# Tuning an antibody Fv against a DUF3168 protein

The target is a DUF3168 domain-containing protein from Burkholderiales: MASAESVTYGALKALAGGRVYPDVAPASPVKPYIVYQSVGGTDETTFDGADTLQNSRMQVSVWSISRSEAASIIKQVRAALTAEPVQGVPIGAPVSVYEDDTKLYGSQQDFSIWYQE

The starting Fv, with its heavy (H:) and light (L:) chains each numbered sequentially, is: VH: EVQLQESGPSLVKPSQTLSLTCSVTGDLDAVFPLSWIRKFPGNKLEYMGYILFDGDTNYHPSLKSRISITRDTSKNQHYLQLSSVTTEDTATYYCANGLGEYWGEGTLVTVSA VL: DIVLTQSPATLSVTPGDSVSLSCRASQSVIDDLHWYQQKSHESPRLLIKYADVLESGIPSRFSGSGSGTDFTLSINSVETEDFGMYFCQQKLVKPYTFGGGTKLEIK

Here is the predicted structure of the unmutated complex.
Amino acid sequence: MASAESVTYGALKALAGGRVYPDVAPASPVKPYIVYQSVGGTDETTFDGADTLQNSRMQVSVWSISRSEAASIIKQVRAALTAEPVQGVPIGAPVSVYEDDTKLYGSQQDFSIWYQE
Amino acid sequence: EVQLQESGPSLVKPSQTLSLTCSVTGDLDAVFPLSWIRKFPGNKLEYMGYILFDGDTNYHPSLKSRISITRDTSKNQHYLQLSSVTTEDTATYYCANGLGEYWGEGTLVTVSA
Amino acid sequence: DIVLTQSPATLSVTPGDSVSLSCRASQSVIDDLHWYQQKSHESPRLLIKYADVLESGIPSRFSGSGSGTDFTLSINSVETEDFGMYFCQQKLVKPYTFGGGTKLEIK
Repeated sequence: MASAESVTYGALKALAGGRVYPDVAPASPVKPYIVYQSVGGTDETTFDGADTLQNSRMQVSVWSISRSEAASIIKQVRAALTAEPVQGVPIGAPVSVYEDDTKLYGSQQDFSIWYQE
Repeated sequence: EVQLQESGPSLVKPSQTLSLTCSVTGDLDAVFPLSWIRKFPGNKLEYMGYILFDGDTNYHPSLKSRISITRDTSKNQHYLQLSSVTTEDTATYYCANGLGEYWGEGTLVTVSA
Repeated sequence: DIVLTQSPATLSVTPGDSVSLSCRASQSVIDDLHWYQQKSHESPRLLIKYADVLESGIPSRFSGSGSGTDFTLSINSVETEDFGMYFCQQKLVKPYTFGGGTKLEIK
């Protein structure tokens, strides 16, 4: 099945110790971990007409007890998503966050991901 | 907390298949990717490959024609098979989790005629 | 393949000395560079992950630095239990590779 989520998971699945989750992490997840979520996108018909190429804006968030670890892993995420086969495009710079409820540092970055249904 | 333990034969003849088991106890989610690494005489380490929780594998290109990493999730066991071994496959074999946070004790496998 | 070159191959020191071990990559690994210690008859032990993040349970006398191609493991005031082999590893580009190791031994 080809979806923005499956393309994203395929590229990231070895990162953060393999702890890569769609939409929401399990309760009390082992750290570090990655969450990815589609936060928008466009339905674009290609100029060739036969294939429907779709776009998703994919938000990727890295969570860790260490600020520097989160920053390091988001760099690996960028490397993975911009390389073949995904060739995604980063949208903006990574954003640093701190989640007080979980006491975790986060690094978040959005990517423009193309895929075919 | 994760515990890993390798088991299998310590002596294998050339041209045979080396088969090892990695048994996992503790936090089973923390072990993936489950990796196999070997250490040759002379302290050279080689990353052989891994298996993810979804079953996908990645193998060192030089081993790809001879290696198989598999698992049985109902037994919490992972398996390494390396076919057509030669004396150059003599090494200590380890299983470890993806970041190297947890390692088995290692098992020495000697390939000798 | 990315070649990791560790230097020196052997480093002889007296307990209490401070030392630095070098790892150089043949191309950038960003900061996906990790350090292990392996003592005789033991399994490797992760010390530093992502170039400079100290693994839980590792003494603070260990530290890492560097990015790109040049990396350093530092041990401030070496203790007797620190003697053994030290390896760097990159996990950015497959196949993942290790350095040849530095042996830290008592002078």

Nothing here has been measured in a lab, so all structures and effects on binding are computed predictions.

## 1. What does H:Phe32Ile + L:Ile30Glu do?

The pair ranks worse than the starting design, which remains the reference, the best design so far. An aromatic ring in CDR-H1 becomes a branched aliphatic group, and a hydrophobic side chain in CDR-L1 becomes an acid. Neither design has a reliable placement on the target, so contacts cannot explain the difference.

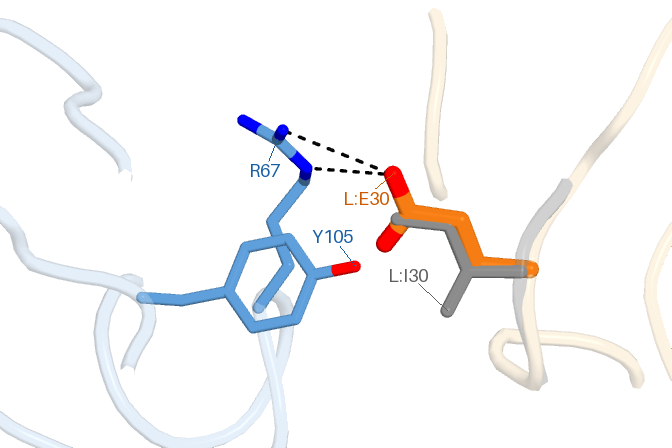
L:Ile30Glu, with the old binder laid onto the new pose, shows the old side chain in gray, the new one in orange and target Arg67 and Tyr105 in blue. These views use one predicted model apiece and draw its polar contacts as dashes; the discussion ignores those that don't recur across predictions.

## 2. How does H:Pro33Arg + H:Asp54Asn fare?

Predicted binding is weaker. Adding arginine to CDR-H1 and neutralizing an aspartate in CDR-H2 both make the heavy chain more positive, and losing proline frees the backbone. The binding mode stays uncertain, leaving no structural explanation.

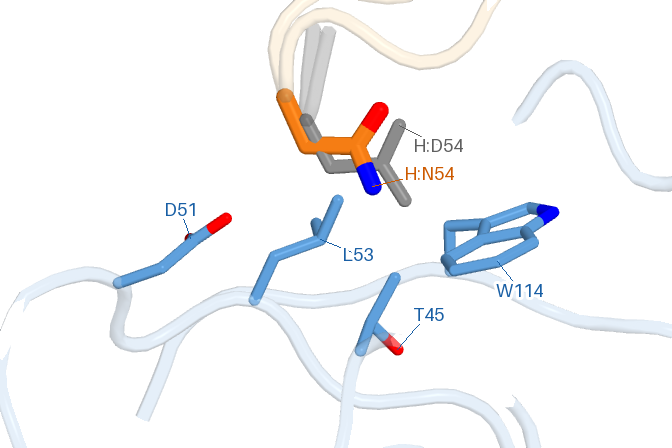
H:Asp54Asn appears with target Thr45, Asp51, Leu53 and Trp114, the old binder overlaid on the new pose.

## 3. What comes of L:Tyr50Glu + L:Tyr96Trp?

This variant is inferior by the score. CDR-L2 trades a ring for a negative charge, while CDR-L3 receives a larger ring. Again, there are no trustworthy contacts to compare.

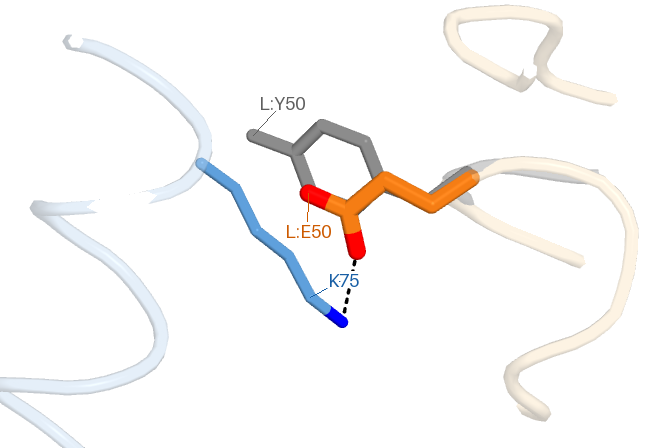
L:Tyr50Glu is drawn with target Lys75, the old binder overlaid on the new pose.

## 4. Where does L:Ile30Met + L:Lys49Ile rank?

It ranks worse, and the starting design is still the reference. Methionine puts a more flexible hydrophobic side chain in CDR-L1, and isoleucine removes a positive charge from the framework beside CDR-L2. Without a settled pose, the cause is unclear.

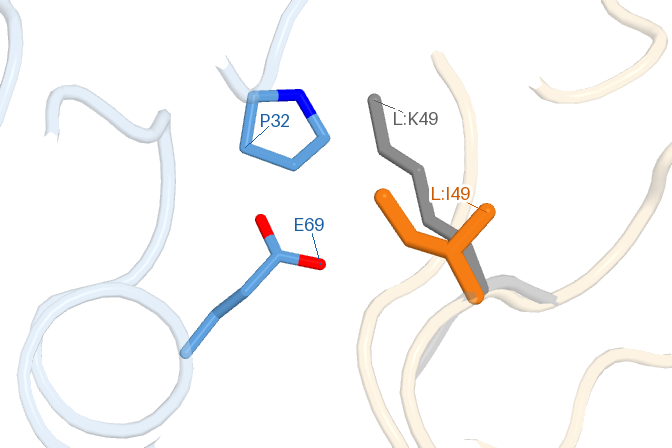
L:Lys49Ile is shown with target Pro32 and Glu69, the old binder overlaid on the new pose.

## 5. What is the effect of H:Asp29Arg + H:Phe32Pro?

The predicted effect is positive, and both substitutions enter the reference. The Fv, previously hard to place, now has a defined pose. H:Arg29 hydrogen-bonds to the backbone of target Ser28, while H:Pro32 only grazes target Gly17 and Gly18.

Arginine is long and can donate hydrogen bonds to a backbone carbonyl, which a charged aspartate cannot. Proline makes so little contact that any benefit may come from stiffening CDR-H1 or removing a bulky ring. Because the substitutions arrive together, neither can take the credit alone.

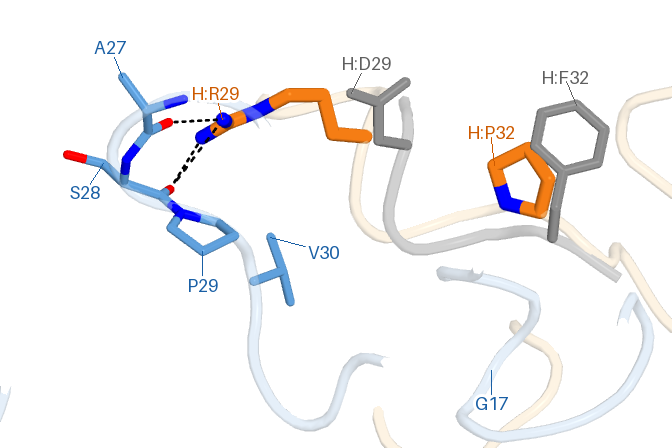
H:Asp29Arg + H:Phe32Pro is shown with target Gly17, Ala27, Ser28, Pro29 and Val30.

## 6. How does H:Asp54Pro + H:Leu99Trp compare?

It ranks far worse than the new reference. There, H:Asp54 forms a salt bridge with target Lys13, and H:Leu99 in CDR-H3 rests against target Ala16, Gly17 and Pro32. The variant has no dependable pose. Proline cannot supply the charge, and tryptophan may be too large to sit against these target loops.

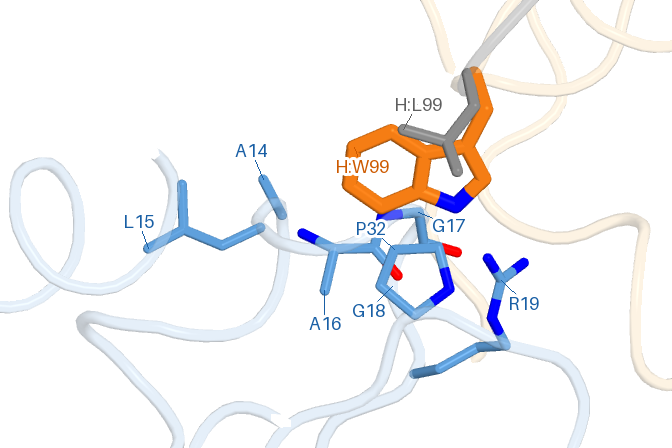
H:Leu99Trp, laid onto the reference pose, appears with target Ala14 through Arg19 and Pro32.

## 7. What happens with H:Leu52Phe + L:Asp31Ser?

Predicted binding is much weaker. In the reference, H:Leu52 of CDR-H2 lies against target Lys13 and Ala14. L:Asp31 of CDR-L1 touches and hydrogen-bonds to target Ser72, and pairs with the charge of target Lys75.

The variant's placement is uncertain. Serine can hydrogen-bond but cannot make the salt bridge, and a rigid phenyl ring may fit poorly where leucine sits.

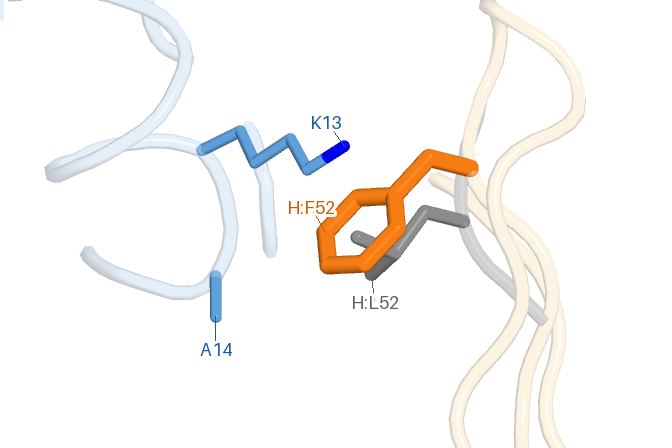
H:Leu52Phe is drawn with target Lys13 and Ala14.

## 8. What does H:Arg29Glu + L:Tyr50Arg change?

The predicted effect is strongly negative. Glutamate cannot donate the hydrogen bond that H:Arg29 makes to target Ser28. L:Tyr50 lies along a target helix in the reference, against Glu69, Ser72, Ile73 and Gln76. Arginine might look like a partner for that glutamate, but it may cover the helix less well than a ring. No clear pose emerges to test the idea.

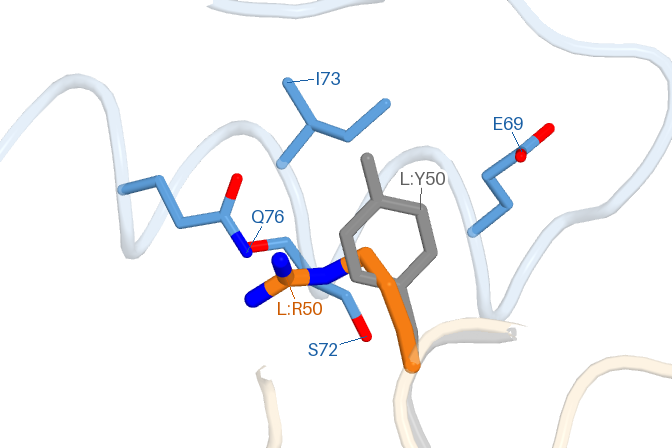
L:Tyr50Arg, laid onto the reference pose, appears with target Glu69, Ser72, Ile73 and Gln76.

## 9. How does H:Asp56Gln + L:Tyr50Ile turn out?

By the score, it is far inferior. H:Asp56 in CDR-H2 also forms a salt bridge with target Lys13, which neutral glutamine cannot preserve. Isoleucine keeps L:50 hydrophobic but lacks the flat face that tyrosine offers the helix. Either loss could explain why the Fv no longer settles into place.

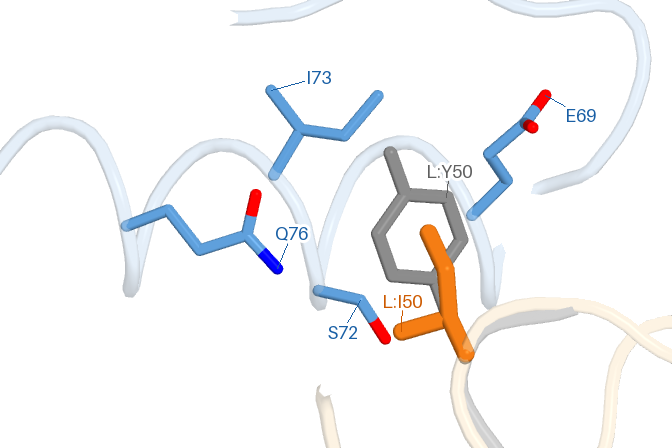
L:Tyr50Ile is overlaid on the reference pose with target Glu69, Ser72, Ile73 and Gln76.

## 10. What follows from H:Leu99Val + L:Asp32His?

The design ranks much worse, and its binding mode is unresolved. L:Asp32 in CDR-L1 touches and hydrogen-bonds to target Gln76, a geometry that histidine may not reproduce. Valine is shorter than leucine and may fall short of target Ala16, Gly17 and Pro32. Together with round 6, this hints at a size preference at H:99, although each round includes another substitution.

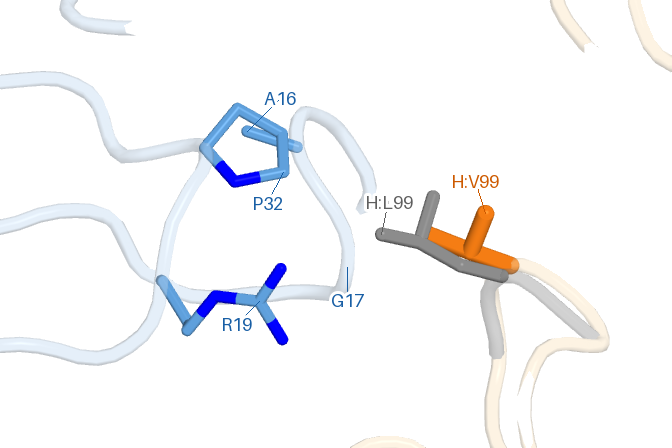
H:Leu99Val is overlaid on the reference pose with target Ala16, Gly17, Arg19 and Pro32.

## 11. Where does H:Arg29Asp + H:Leu52Tyr land?

Predicted binding is weaker than for the reference. Restoring the original aspartate removes the donor to the target Ser28 backbone, and tyrosine again puts a ring where leucine meets target Lys13 and Ala14. H:Pro32 is still present, but in this combination it is not enough for a reliable pose.

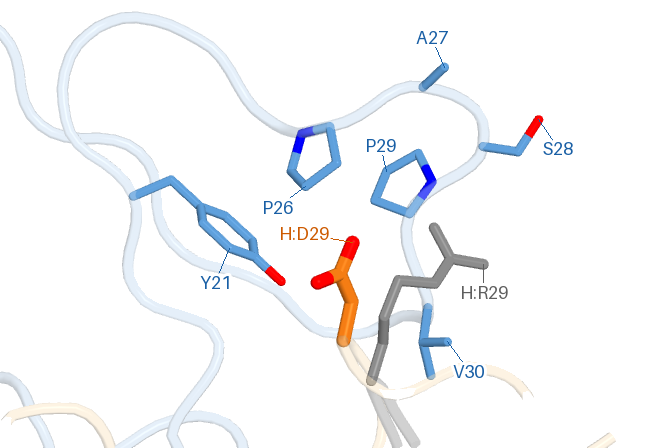
H:Arg29Asp is shown with target Tyr21 and Pro26 through Val30.

## 12. What about H:Arg29Ser + H:Pro32Leu?

This pair has a negative predicted effect. It replaces both residues introduced in round 5, and the pose becomes uncertain again. Serine is probably too short to reach target Ser28, while leucine adds bulk near target Gly17 and Gly18 and lifts proline's restraint on the loop.

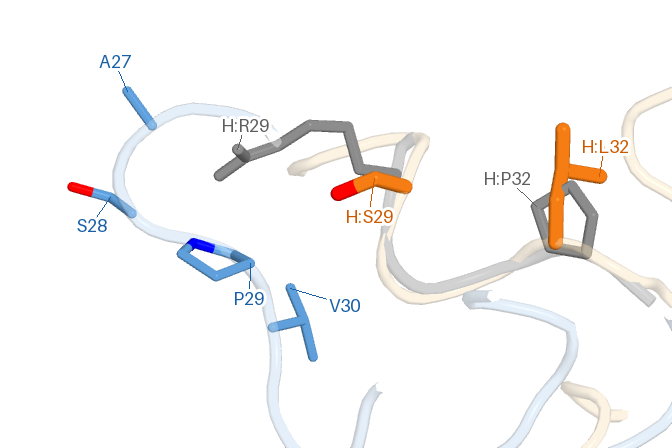
H:Arg29Ser + H:Pro32Leu appears with target Ala27, Ser28, Pro29 and Val30.

## 13. How does H:Arg29Tyr + L:Asp31Glu perform?

It ranks far worse, with no contacts that can be trusted. Tyrosine may be unable to mimic arginine's approach to target Ser28. Glutamate keeps the charge of L:Asp31, but its extra methylene could misalign the carboxylate with target Ser72 and Lys75. Conserving a charge does not guarantee the same geometry.

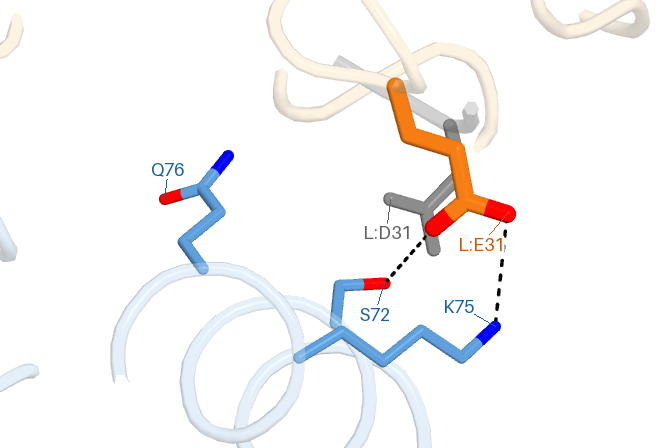
L:Asp31Glu is drawn with target Ser72, Lys75 and Gln76.

## 14. What results from L:Val53Phe + L:Pro95Ser?

The variant is inferior by the score and cannot be placed with confidence. L:Val53 in CDR-L2 sits against target Ser68 and Glu69, where phenylalanine may crowd the helix. L:Pro95 has no consistent contact with the target, so any effect there is probably indirect, through the shape of CDR-L3.

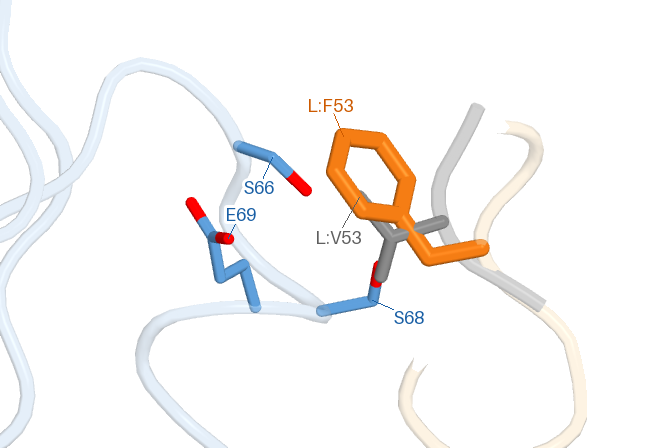
L:Val53Phe is shown with target Ser66, Ser68 and Glu69.

## 15. What difference does L:Asp32Ile + L:Tyr50Phe make?

Predicted binding becomes much weaker, and the pose is ill defined. Isoleucine's side chain cannot hydrogen-bond to target Gln76 as the aspartate does. Phenylalanine retains the ring that covers the target helix and loses only a hydroxyl. The first is the larger chemical change, but this round cannot tell which matters more.

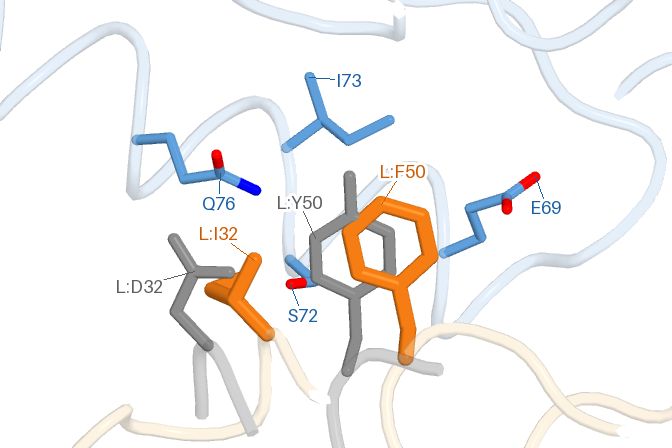
L:Asp32Ile + L:Tyr50Phe appears with target Glu69, Ser72, Ile73 and Gln76.

## 16. How does H:Ala30Gly + L:Lys49Gln rank?

It ranks far worse, so the round 5 design remains the reference. Glycine removes the methyl group of H:Ala30, a residue that touches target Val30, and may loosen CDR-H1. L:Lys49, though a framework residue, lies against target Glu69 and forms a salt bridge with it. Glutamine gives up that charge, and the variant finds no convincing pose.

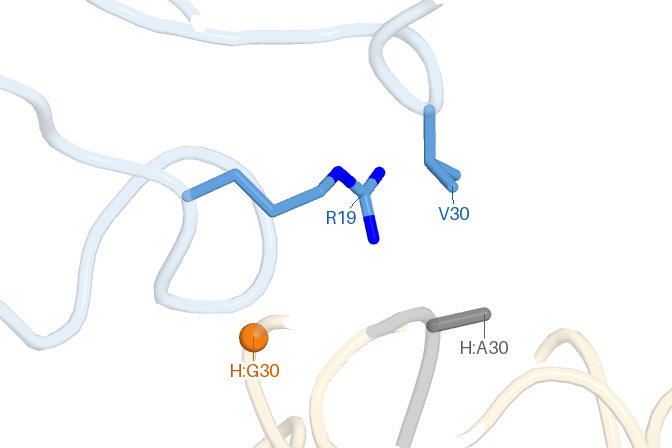
H:Ala30Gly is overlaid on the reference pose with target Arg19 and Val30.

## 17. What happens with H:Ala30Ser + H:Pro33Met?

Predicted binding is much stronger, and both substitutions are kept. Where H:Ala30 touches target Val30, H:Ser30 instead makes a backbone hydrogen bond to target Arg19. H:Met33 retains proline's contact with target Gly17 and also reaches Ala14.

Unchanged residues gain contacts too: H:Pro32 now rests against target Gly18 and Arg19, and H:Tyr50 meets target Ala14. A plausible reading is that CDR-H1 settles closer to the target while the long, flexible methionine fills space that proline leaves open. The share due to each substitution is unknown.

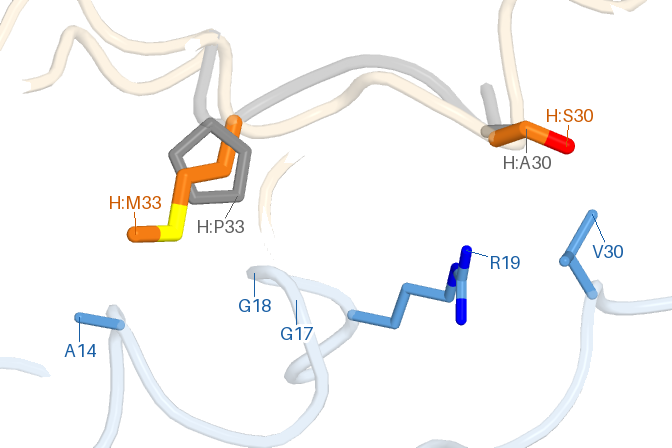
H:Ala30Ser + H:Pro33Met is shown with target Ala14, Gly17, Gly18, Arg19 and Val30.

## What does this target want from a binder?

The best design overall carries H:Asp29Arg + H:Ala30Ser + H:Phe32Pro + H:Pro33Met, all in CDR-H1. It ranks far better than the start, and its interface is predicted with confidence.

Its sequence is: VH: EVQLQESGPSLVKPSQTLSLTCSVTGDLRSVPMLSWIRKFPGNKLEYMGYILFDGDTNYHPSLKSRISITRDTSKNQHYLQLSSVTTEDTATYYCANGLGEYWGEGTLVTVSA VL: DIVLTQSPATLSVTPGDSVSLSCRASQSVIDDLHWYQQKSHESPRLLIKYADVLESGIPSRFSGSGSGTDFTLSINSVETEDFGMYFCQQKLVKPYTFGGGTKLEIK

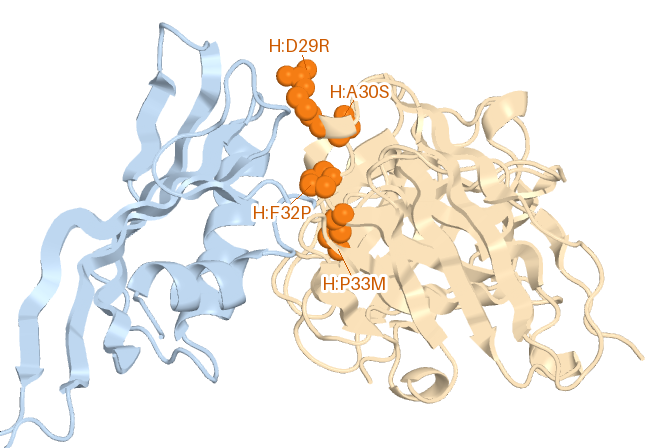
The whole final complex shows the target in pale blue, the binder in pale orange and the side chains that differ from the start as orange spheres.

The predictions favor a CDR-H1 fitted to the target's loops. H:Arg29 provides a long donor for the target Ser28 backbone and touches Val30, while H:Ser30 makes a backbone hydrogen bond to target Arg19. Compact H:Pro32 and flexible, hydrophobic H:Met33 together cover target Ala14 and Gly17 through Arg19.

Elsewhere on the heavy chain, the favored design combines hydrophobic packing with acids. H:Leu52 and H:Tyr50 meet target Lys13 and Ala14 respectively, and H:Leu99 lies against target Ala16, Gly17 and Pro32. H:Asp56 pairs with target Lys13 and H:Glu101 with target Arg19, while H:Asp54 now hydrogen-bonds to target Tyr9.

The light chain holds the target helix from Ser68 to Gln76. Here the predictions favor short acids, with L:Asp31 engaging target Ser72, Lys75 and Gln76, and L:Asp32 resting on Gln76. Positive L:Lys49 pairs with target Glu69, and L:Tyr50, L:Val53 and L:Ile30 supply aromatic and aliphatic packing.

The predictions argue against replacing H:Arg29 or L:Tyr50, neutralizing the charged contacts, resizing H:Leu99, or putting aromatic rings at H:52 or L:53. Since every round changes two residues, these cautions are firmer for the tested pairs than for any single position.